Student: What is the target?

Tutor: A HicA family toxin from a type II toxin-antitoxin system of Sphingomonas.

Student: The target sequence is MTRIAKLYAAVLANPKTAITFAEFERLLRATGFVLVRIKGSHRHYDVPQVFTVLPDGKAVKVYLVRRFLEIVDEHGLHVEI

The starting design, an 82-residue minibinder, is SRLERLLRELVEEAGRYRGWSAEEVDVWFDSYYIGFERHGIASLRRALRSIMPSPEAAERAIEIIAEAAREEERERRRRRLQ

Here is the predicted structure of the unmutated complex.
């Protein structure tokens, strides 16, 4: 299992898993999100829908991780190998 | 713009019902407004159906925002052609 696939599995099992914002953005890209705009601290991803994210220091707040998982489930996204 | 103001008010209303923080309201508003810019009115309809507390509330919200959204699309199209 790839490094990013292990991270995805960990987050799926527990959205409170300690994860950096950089790692979270890697998950977004691995499931097919594309960064389309940066405005201040906000990073706007798209594909399949616009998803705005921002860091919490070097980390990311759990509500964003939970929303990511909801979008993944809703759209049938998966980690690219 | 009129669309931005109306959409923010609707997202704030949804957020009061859902218990969103001010940060969450801003994040969701940005997602939906940029979604409109990139994908048009259909994106807003889907968003409002997703966040409003009932199908009836969603349809009322869509009615409220529909003319402002079409007006902004017309304005954006005019600016791009000039």
């Amino acid at each position: 299992m790839t490094r990013i696939a292990k991270l995805y599995a960990a987050v799926l099992a527990n959205p409170k898993t300690a994860i950096t914002f950089a790692e979270f953005e890697r998950l977004l890209r691995a499931t097919g999100f594309v960064l389309v705009r940066i405005k201040g601290s906000h990073r706007h991803y798209d594909v399949p829908q616009v998803f705005t994210v921002l860091p919490d220091g070097k980390a990311v707040k759990v509500y964003l991780v939970r929303r990511f998982l909801e979008i993944v489930d809703e759209h049938g996204l998966h980690v690219e190998i | 713009s009129r669309l931005e103001r109306l959409l923010r008010e609707l997202v704030e209303e949804a957020g009061r019902y859902r218990g969103w923080s001010a940060e969450e309201v801003d994040v969701w508003f940005d997602s939906y407004y940029i979604g409109f810019e990139r994908h048009g009115i259909a994106s807003l309809r889907r968003a409002l159906r997703s966040i409003m507390p009932s199908p009836e509330a969603a349809e009322r919200a869509i009615e409220i925002i529909a003319e402002a959204a079409r007006e902004e699309e017309r304005e954006r199209r005019r600016r791009r052609l000039q």

Where do they meet?

Tutor: The binder's second helix lies across target strands carrying Arg37, His44 and Thr52, near loop residue Lys61 and helix residues Tyr63 and Arg67. Every structure and binding verdict here comes from computation rather than experiment. Each step edits the reference, our best design so far.

Student: Binder Glu24 rests against target Tyr63. Is p.Glu24Leu likely to hurt the interaction?

Tutor: Yes, it likely hurts it badly. No reliable bound structure emerges. Leucine is branched and nonpolar, so a greasy side chain alone may not satisfy this spot.

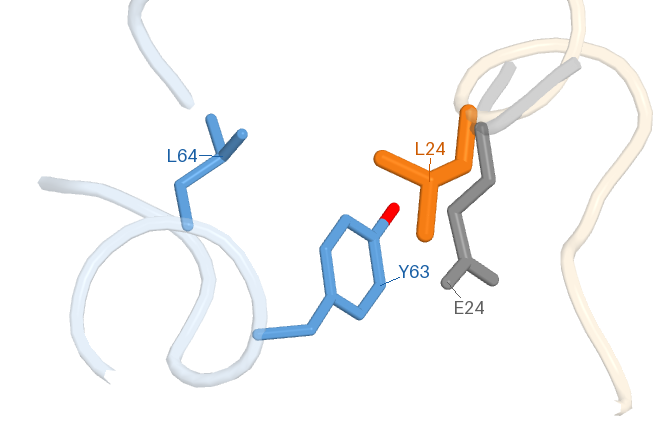
The p.Glu24Leu edit near target Tyr63 and Leu64, with the old side chain gray, the new one orange and target residues blue. Only one of the repeated predictions is pictured each time, with dashes for its possible hydrogen bonds; only those that persist from model to model count as bonds in the text.

Student: Would you expect p.Glu24Asp, at that same Tyr63 contact, to help the binder engage?

Tutor: No, it should greatly hinder engagement, and the placement is again uncertain. Aspartate keeps the charge but is one carbon shorter, suggesting that reach matters.

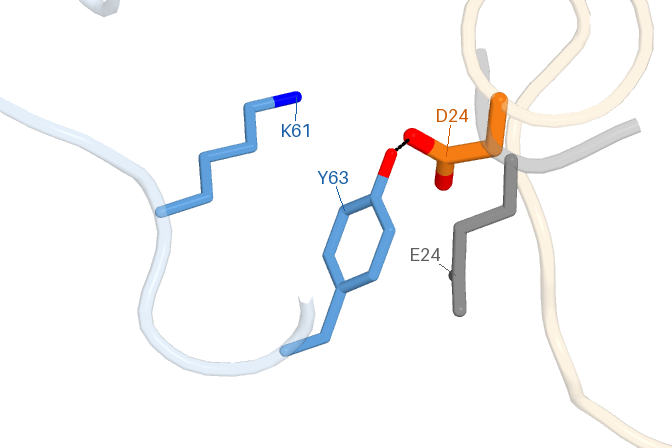
The p.Glu24Asp edit near target Lys61 and Tyr63.

Student: Binder Glu23 touches target Leu54 and Tyr63, hydrogen-bonds to Tyr63 and forms a salt bridge with Lys61. Binder Arg38 touches target Val36 and pairs with Asp46. How is binding affected by p.Glu23Asp with p.Arg38Gln?

Tutor: Very negatively, in the prediction. Asp23 only grazes Lys61 and Tyr63, while Gln38 lies against target Val50 instead. Both salt bridges disappear, though this step can't apportion the blame.

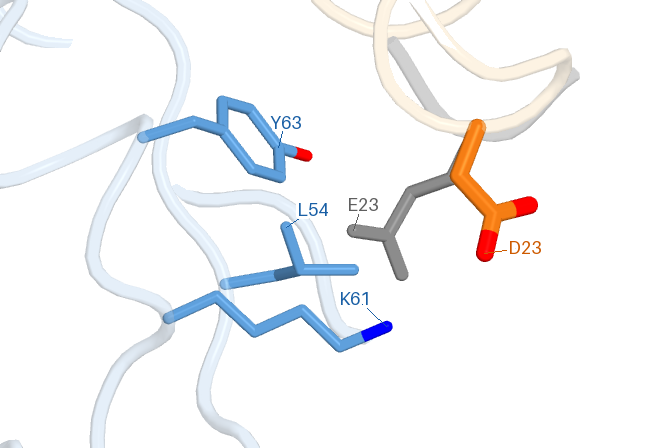
The p.Glu23Asp edit with target Leu54, Lys61 and Tyr63.

Student: Does p.Glu23Asp alone, beside those same three target residues, reduce the binder's hold?

Tutor: Yes, the predicted hold is much reduced. Asp23 keeps the hydrogen bond to Tyr63 but loses the packing and the Lys61 salt bridge. It seems too short to do all of glutamate's jobs.

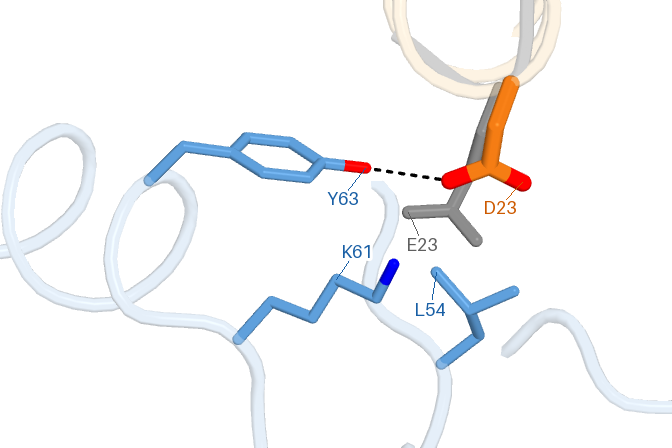
The p.Glu23Asp edit on its own, with target Leu54, Lys61 and Tyr63.

Student: Both binder glutamates, Glu23 and Glu24, touch target Tyr63. Does p.Glu23Leu with p.Glu24Ala weaken or strengthen the association?

Tutor: It is predicted to weaken it sharply, leaving no dependable arrangement. Leucine can't make a salt bridge and alanine has little reach, so either could be responsible.

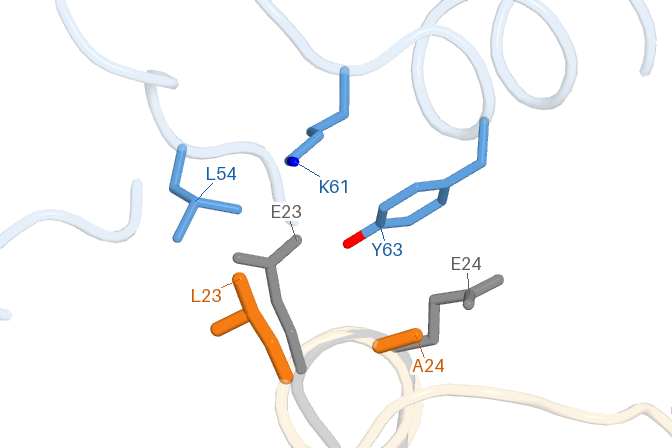
The p.Glu23Leu and p.Glu24Ala edits with target Leu54, Lys61 and Tyr63.

Student: Binder Ser50 in helix three and Ile65 in helix four make no lasting target contact. Is p.Ser50Lys with p.Ile65Val likely to hurt?

Tutor: No, it should actually help, and this becomes the reference. Lys50 forms a salt bridge with target Glu74, despite sitting near the positive target Arg67, and binder Trp28 gains contact with target Tyr63. Val65 stays off the interface. The new bridge is a plausible cause, but neither edit is tested alone.

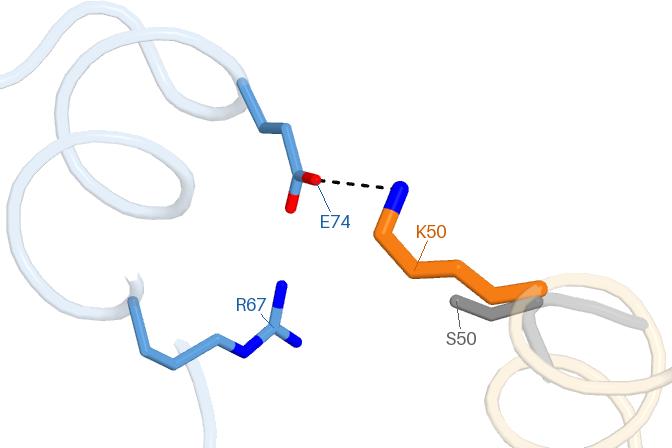
The p.Ser50Lys edit with target Arg67 and Glu74.

Student: Binder Val27 sits against target Thr52. Would you expect p.Val27Glu to help?

Tutor: No, it should hinder engagement. Glu27 touches target Thr52, Leu54 and Tyr63, hydrogen-bonding to Tyr63 and, through a backbone link, to Thr52. But binder Glu23 loses its salt bridge and hydrogen bond, and Trp28 leaves Tyr63. The larger side chain seems to gain contacts at its neighbors' expense.

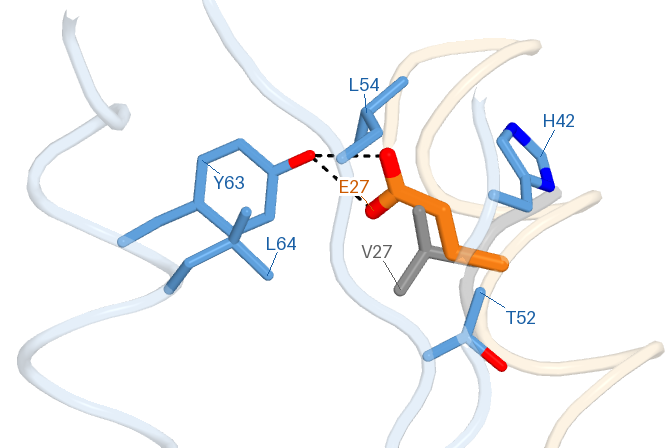
The p.Val27Glu edit with target Thr52, Leu54 and Tyr63.

Student: How is binding affected by p.Val27Trp, at that Thr52 contact?

Tutor: Very negatively, by prediction, with no trustworthy docking. The bulky indole probably can't fit where valine does.

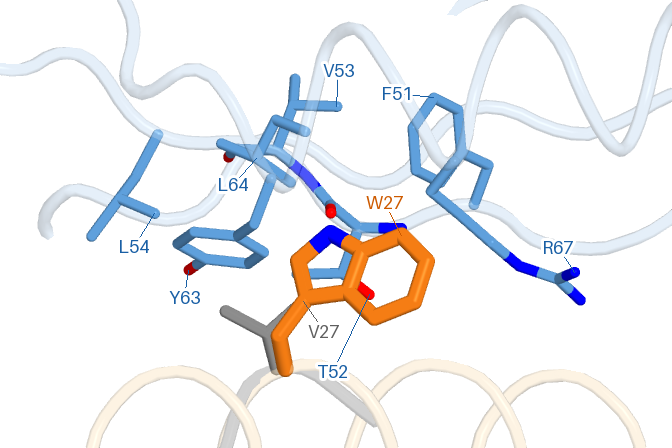
The p.Val27Trp edit laid onto the reference pose, with target Phe51, Thr52, Leu54 and Tyr63.

Student: Binder Glu23 still meets target Leu54, Lys61 and Tyr63. Does p.Glu23Arg reduce the hold?

Tutor: Yes, the modelled hold is reduced. Arg23 just brushes Leu54 and Tyr63, and the salt bridge is gone. Arginine has length, but its positive charge can't pair with lysine, so this position appears to need both reach and acidity.

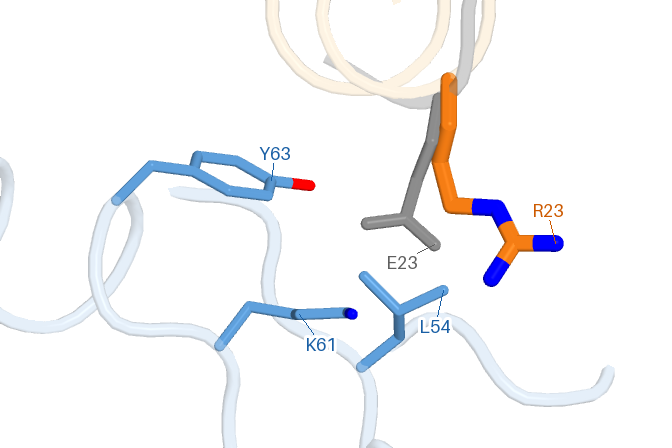
The p.Glu23Arg edit with target Leu54, Lys61 and Tyr63.

Student: Binder Ser31 touches target Val50 and hydrogen-bonds with Thr52, backbone included, while Glu24 leans on target Tyr63. Does p.Glu24His with p.Ser31Leu weaken or strengthen the association?

Tutor: It should weaken it greatly, and no convincing complex forms. Leucine lacks serine's hydroxyl and may crowd the target strand, but histidine at the sensitive position 24 could also be the cause.

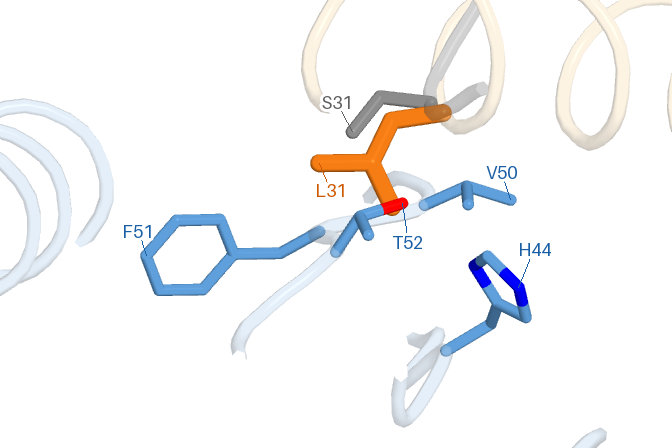
The p.Ser31Leu edit laid onto the reference pose, with target His44, Val50, Phe51 and Thr52.

Student: Is p.Glu24Lys, reversing the charge against target Tyr63, likely to hurt?

Tutor: No, the interaction probably stays about the same, so the reference keeps Glu24. Lys24 also lies against Tyr63. Given the leucine and aspartate results, a long, flexible chain with a polar tip seems to matter more than the sign of its charge.

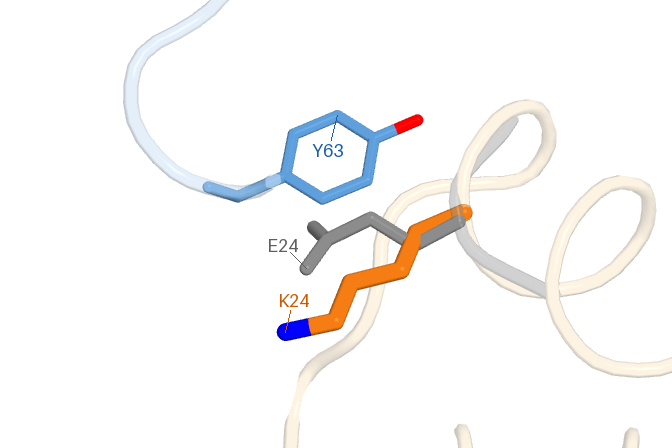
The p.Glu24Lys edit with target Tyr63.

Student: Binder Trp28 lies against target Tyr63 and Arg67. Would you expect p.Trp28Ser to help?

Tutor: Yes, it should help, and it is carried forward. Ser28 hydrogen-bonds to Arg67, binder Val27 now reaches Tyr63, and binder Lys50 is no longer close to Arg67. A polar partner may suit that arginine better than an indole does.

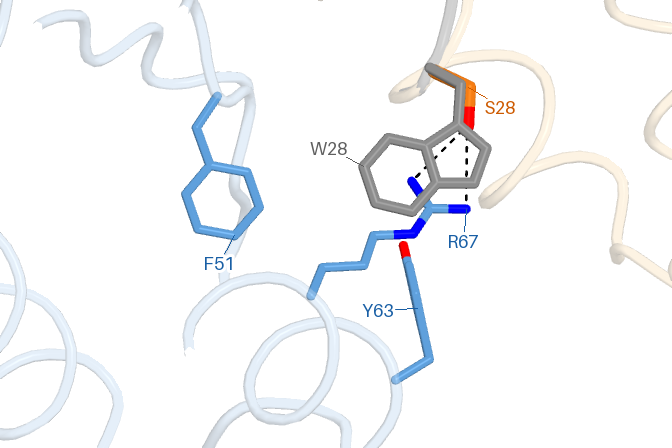
The p.Trp28Ser edit with target Phe51, Tyr63 and Arg67.

Student: Binder Ser31 bonds to target Thr52, and binder Ile34 nestles against target Arg37, His44 and Val50. How is binding affected by p.Ser31Pro with p.Ile34Trp?

Tutor: The prediction is strongly negative, with no settled binding mode. Proline removes the hydroxyl and tends to disrupt helices, while tryptophan may overfill isoleucine's space. Their effects can't be separated.

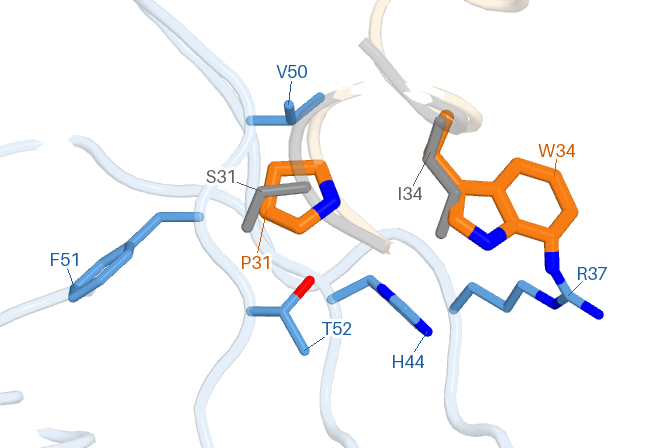
The p.Ser31Pro and p.Ile34Trp edits with target Arg37, His44, Val50 and Thr52.

Student: Binder Arg45 in helix three and Glu73 in helix four have no stable target contact. Does p.Arg45Glu with p.Glu73Ile reduce the hold?

Tutor: No, the predicted hold is essentially unaffected, and the reference stands. Neither new residue engages the target, which probably explains it.

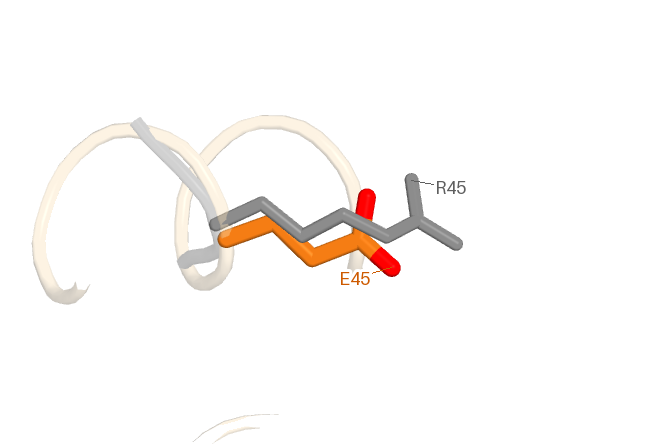
The p.Arg45Glu edit, with no target residue near enough to draw.

Student: Binder Ser28 hydrogen-bonds to target Arg67, while binder Leu10, Glu72 and Arg79 are off the interface. Does combining p.Leu10His, p.Ser28Arg, p.Glu72His and p.Arg79Gln weaken or strengthen the association?

Tutor: It is predicted to strengthen it, and all four enter the reference. Arg28 lies against Arg67 despite their like charges, and the other three still make no steady contact. Binder His39 gains target Pro48, while binder Val27 and Ser31 lose touch with target Tyr63 and Val50, respectively. Arginines can stack, but these contacts don't clearly explain the gain, and no single edit earns the credit.

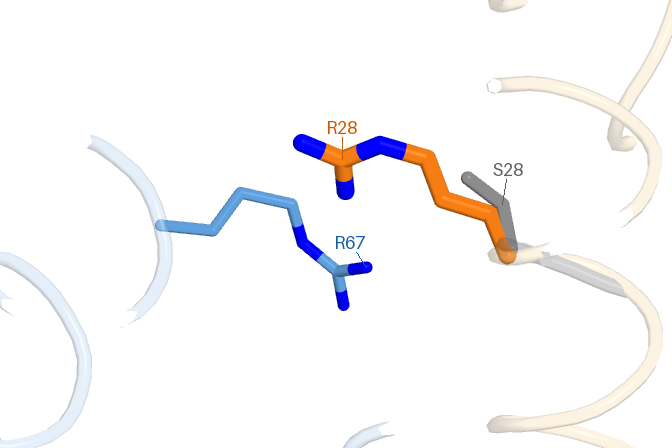
The p.Ser28Arg edit with target Arg67.

Student: Binder Glu23 pairs with target Lys61 and bonds to Tyr63, and binder Gly35 skims target Val50. Is p.Glu23Gln with p.Gly35Leu likely to hurt?

Tutor: Yes, it likely hurts a great deal, and the binder's position becomes uncertain. Glutamine keeps the length without the charge, and leucine adds bulk where there was no side chain. Either might explain it.

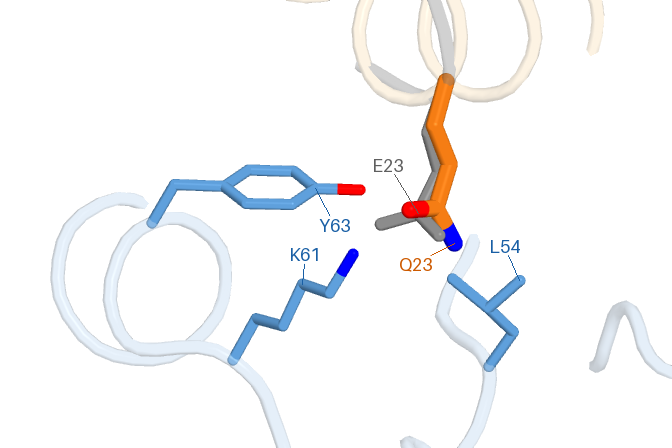
The p.Glu23Gln edit laid onto the reference pose, with target Leu54, Lys61 and Tyr63.

Student: Binder Glu37 forms a salt bridge with target Arg37. Would you expect p.Glu37Arg to help?

Tutor: No, it should severely hinder engagement. The new arginine finds no steady partner, and binder Ile34 also loses contact with target Arg37. Replacing attraction with repulsion probably unsettles both contacts.

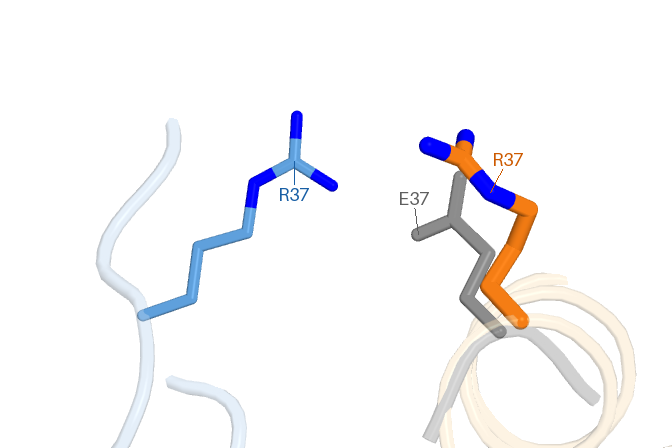
The binder's p.Glu37Arg edit with target Arg37.

Student: Which design is best overall?

Tutor: The reference carrying p.Leu10His, p.Trp28Arg, p.Ser50Lys, p.Ile65Val, p.Glu72His and p.Arg79Gln. It is predicted to bind far better than the start, with a confidently modelled interface.

Its sequence is SRLERLLREHVEEAGRYRGWSAEEVDVRFDSYYIGFERHGIASLRRALRKIMPSPEAAERAIEIVAEAAREHERERRRQRLQ

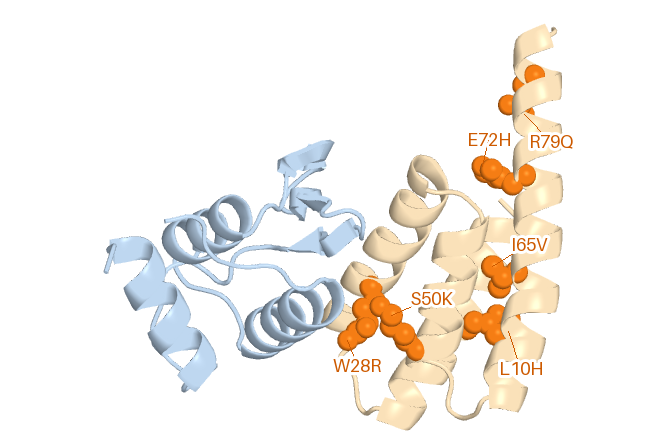
The final complex, with the target pale blue, the binder pale orange and side chains that differ from the start as orange spheres.

Student: What does this target want from a binder?

Tutor: The predictions favor glutamate at binder positions 23 and 37, facing target Lys61 and Arg37. They favor a long, polar-tipped chain at 24 against target Tyr63, and compact valine at 27 against Thr52. At 28, beside target Arg67, serine does better than tryptophan, and arginine works in combination with other edits. Lysine at 50, reaching target Glu74, also appears useful.

Binder Ser31, Ile34 and Arg38 look worth keeping, though they are only changed alongside other residues. Binder Asp30 and His39, hydrogen-bonded to target His42 and Asp46, go untested. The predictions argue against shortening the glutamates at 23 or 24, leucine at 24, positive charge at 23 or 37, and larger side chains at 27.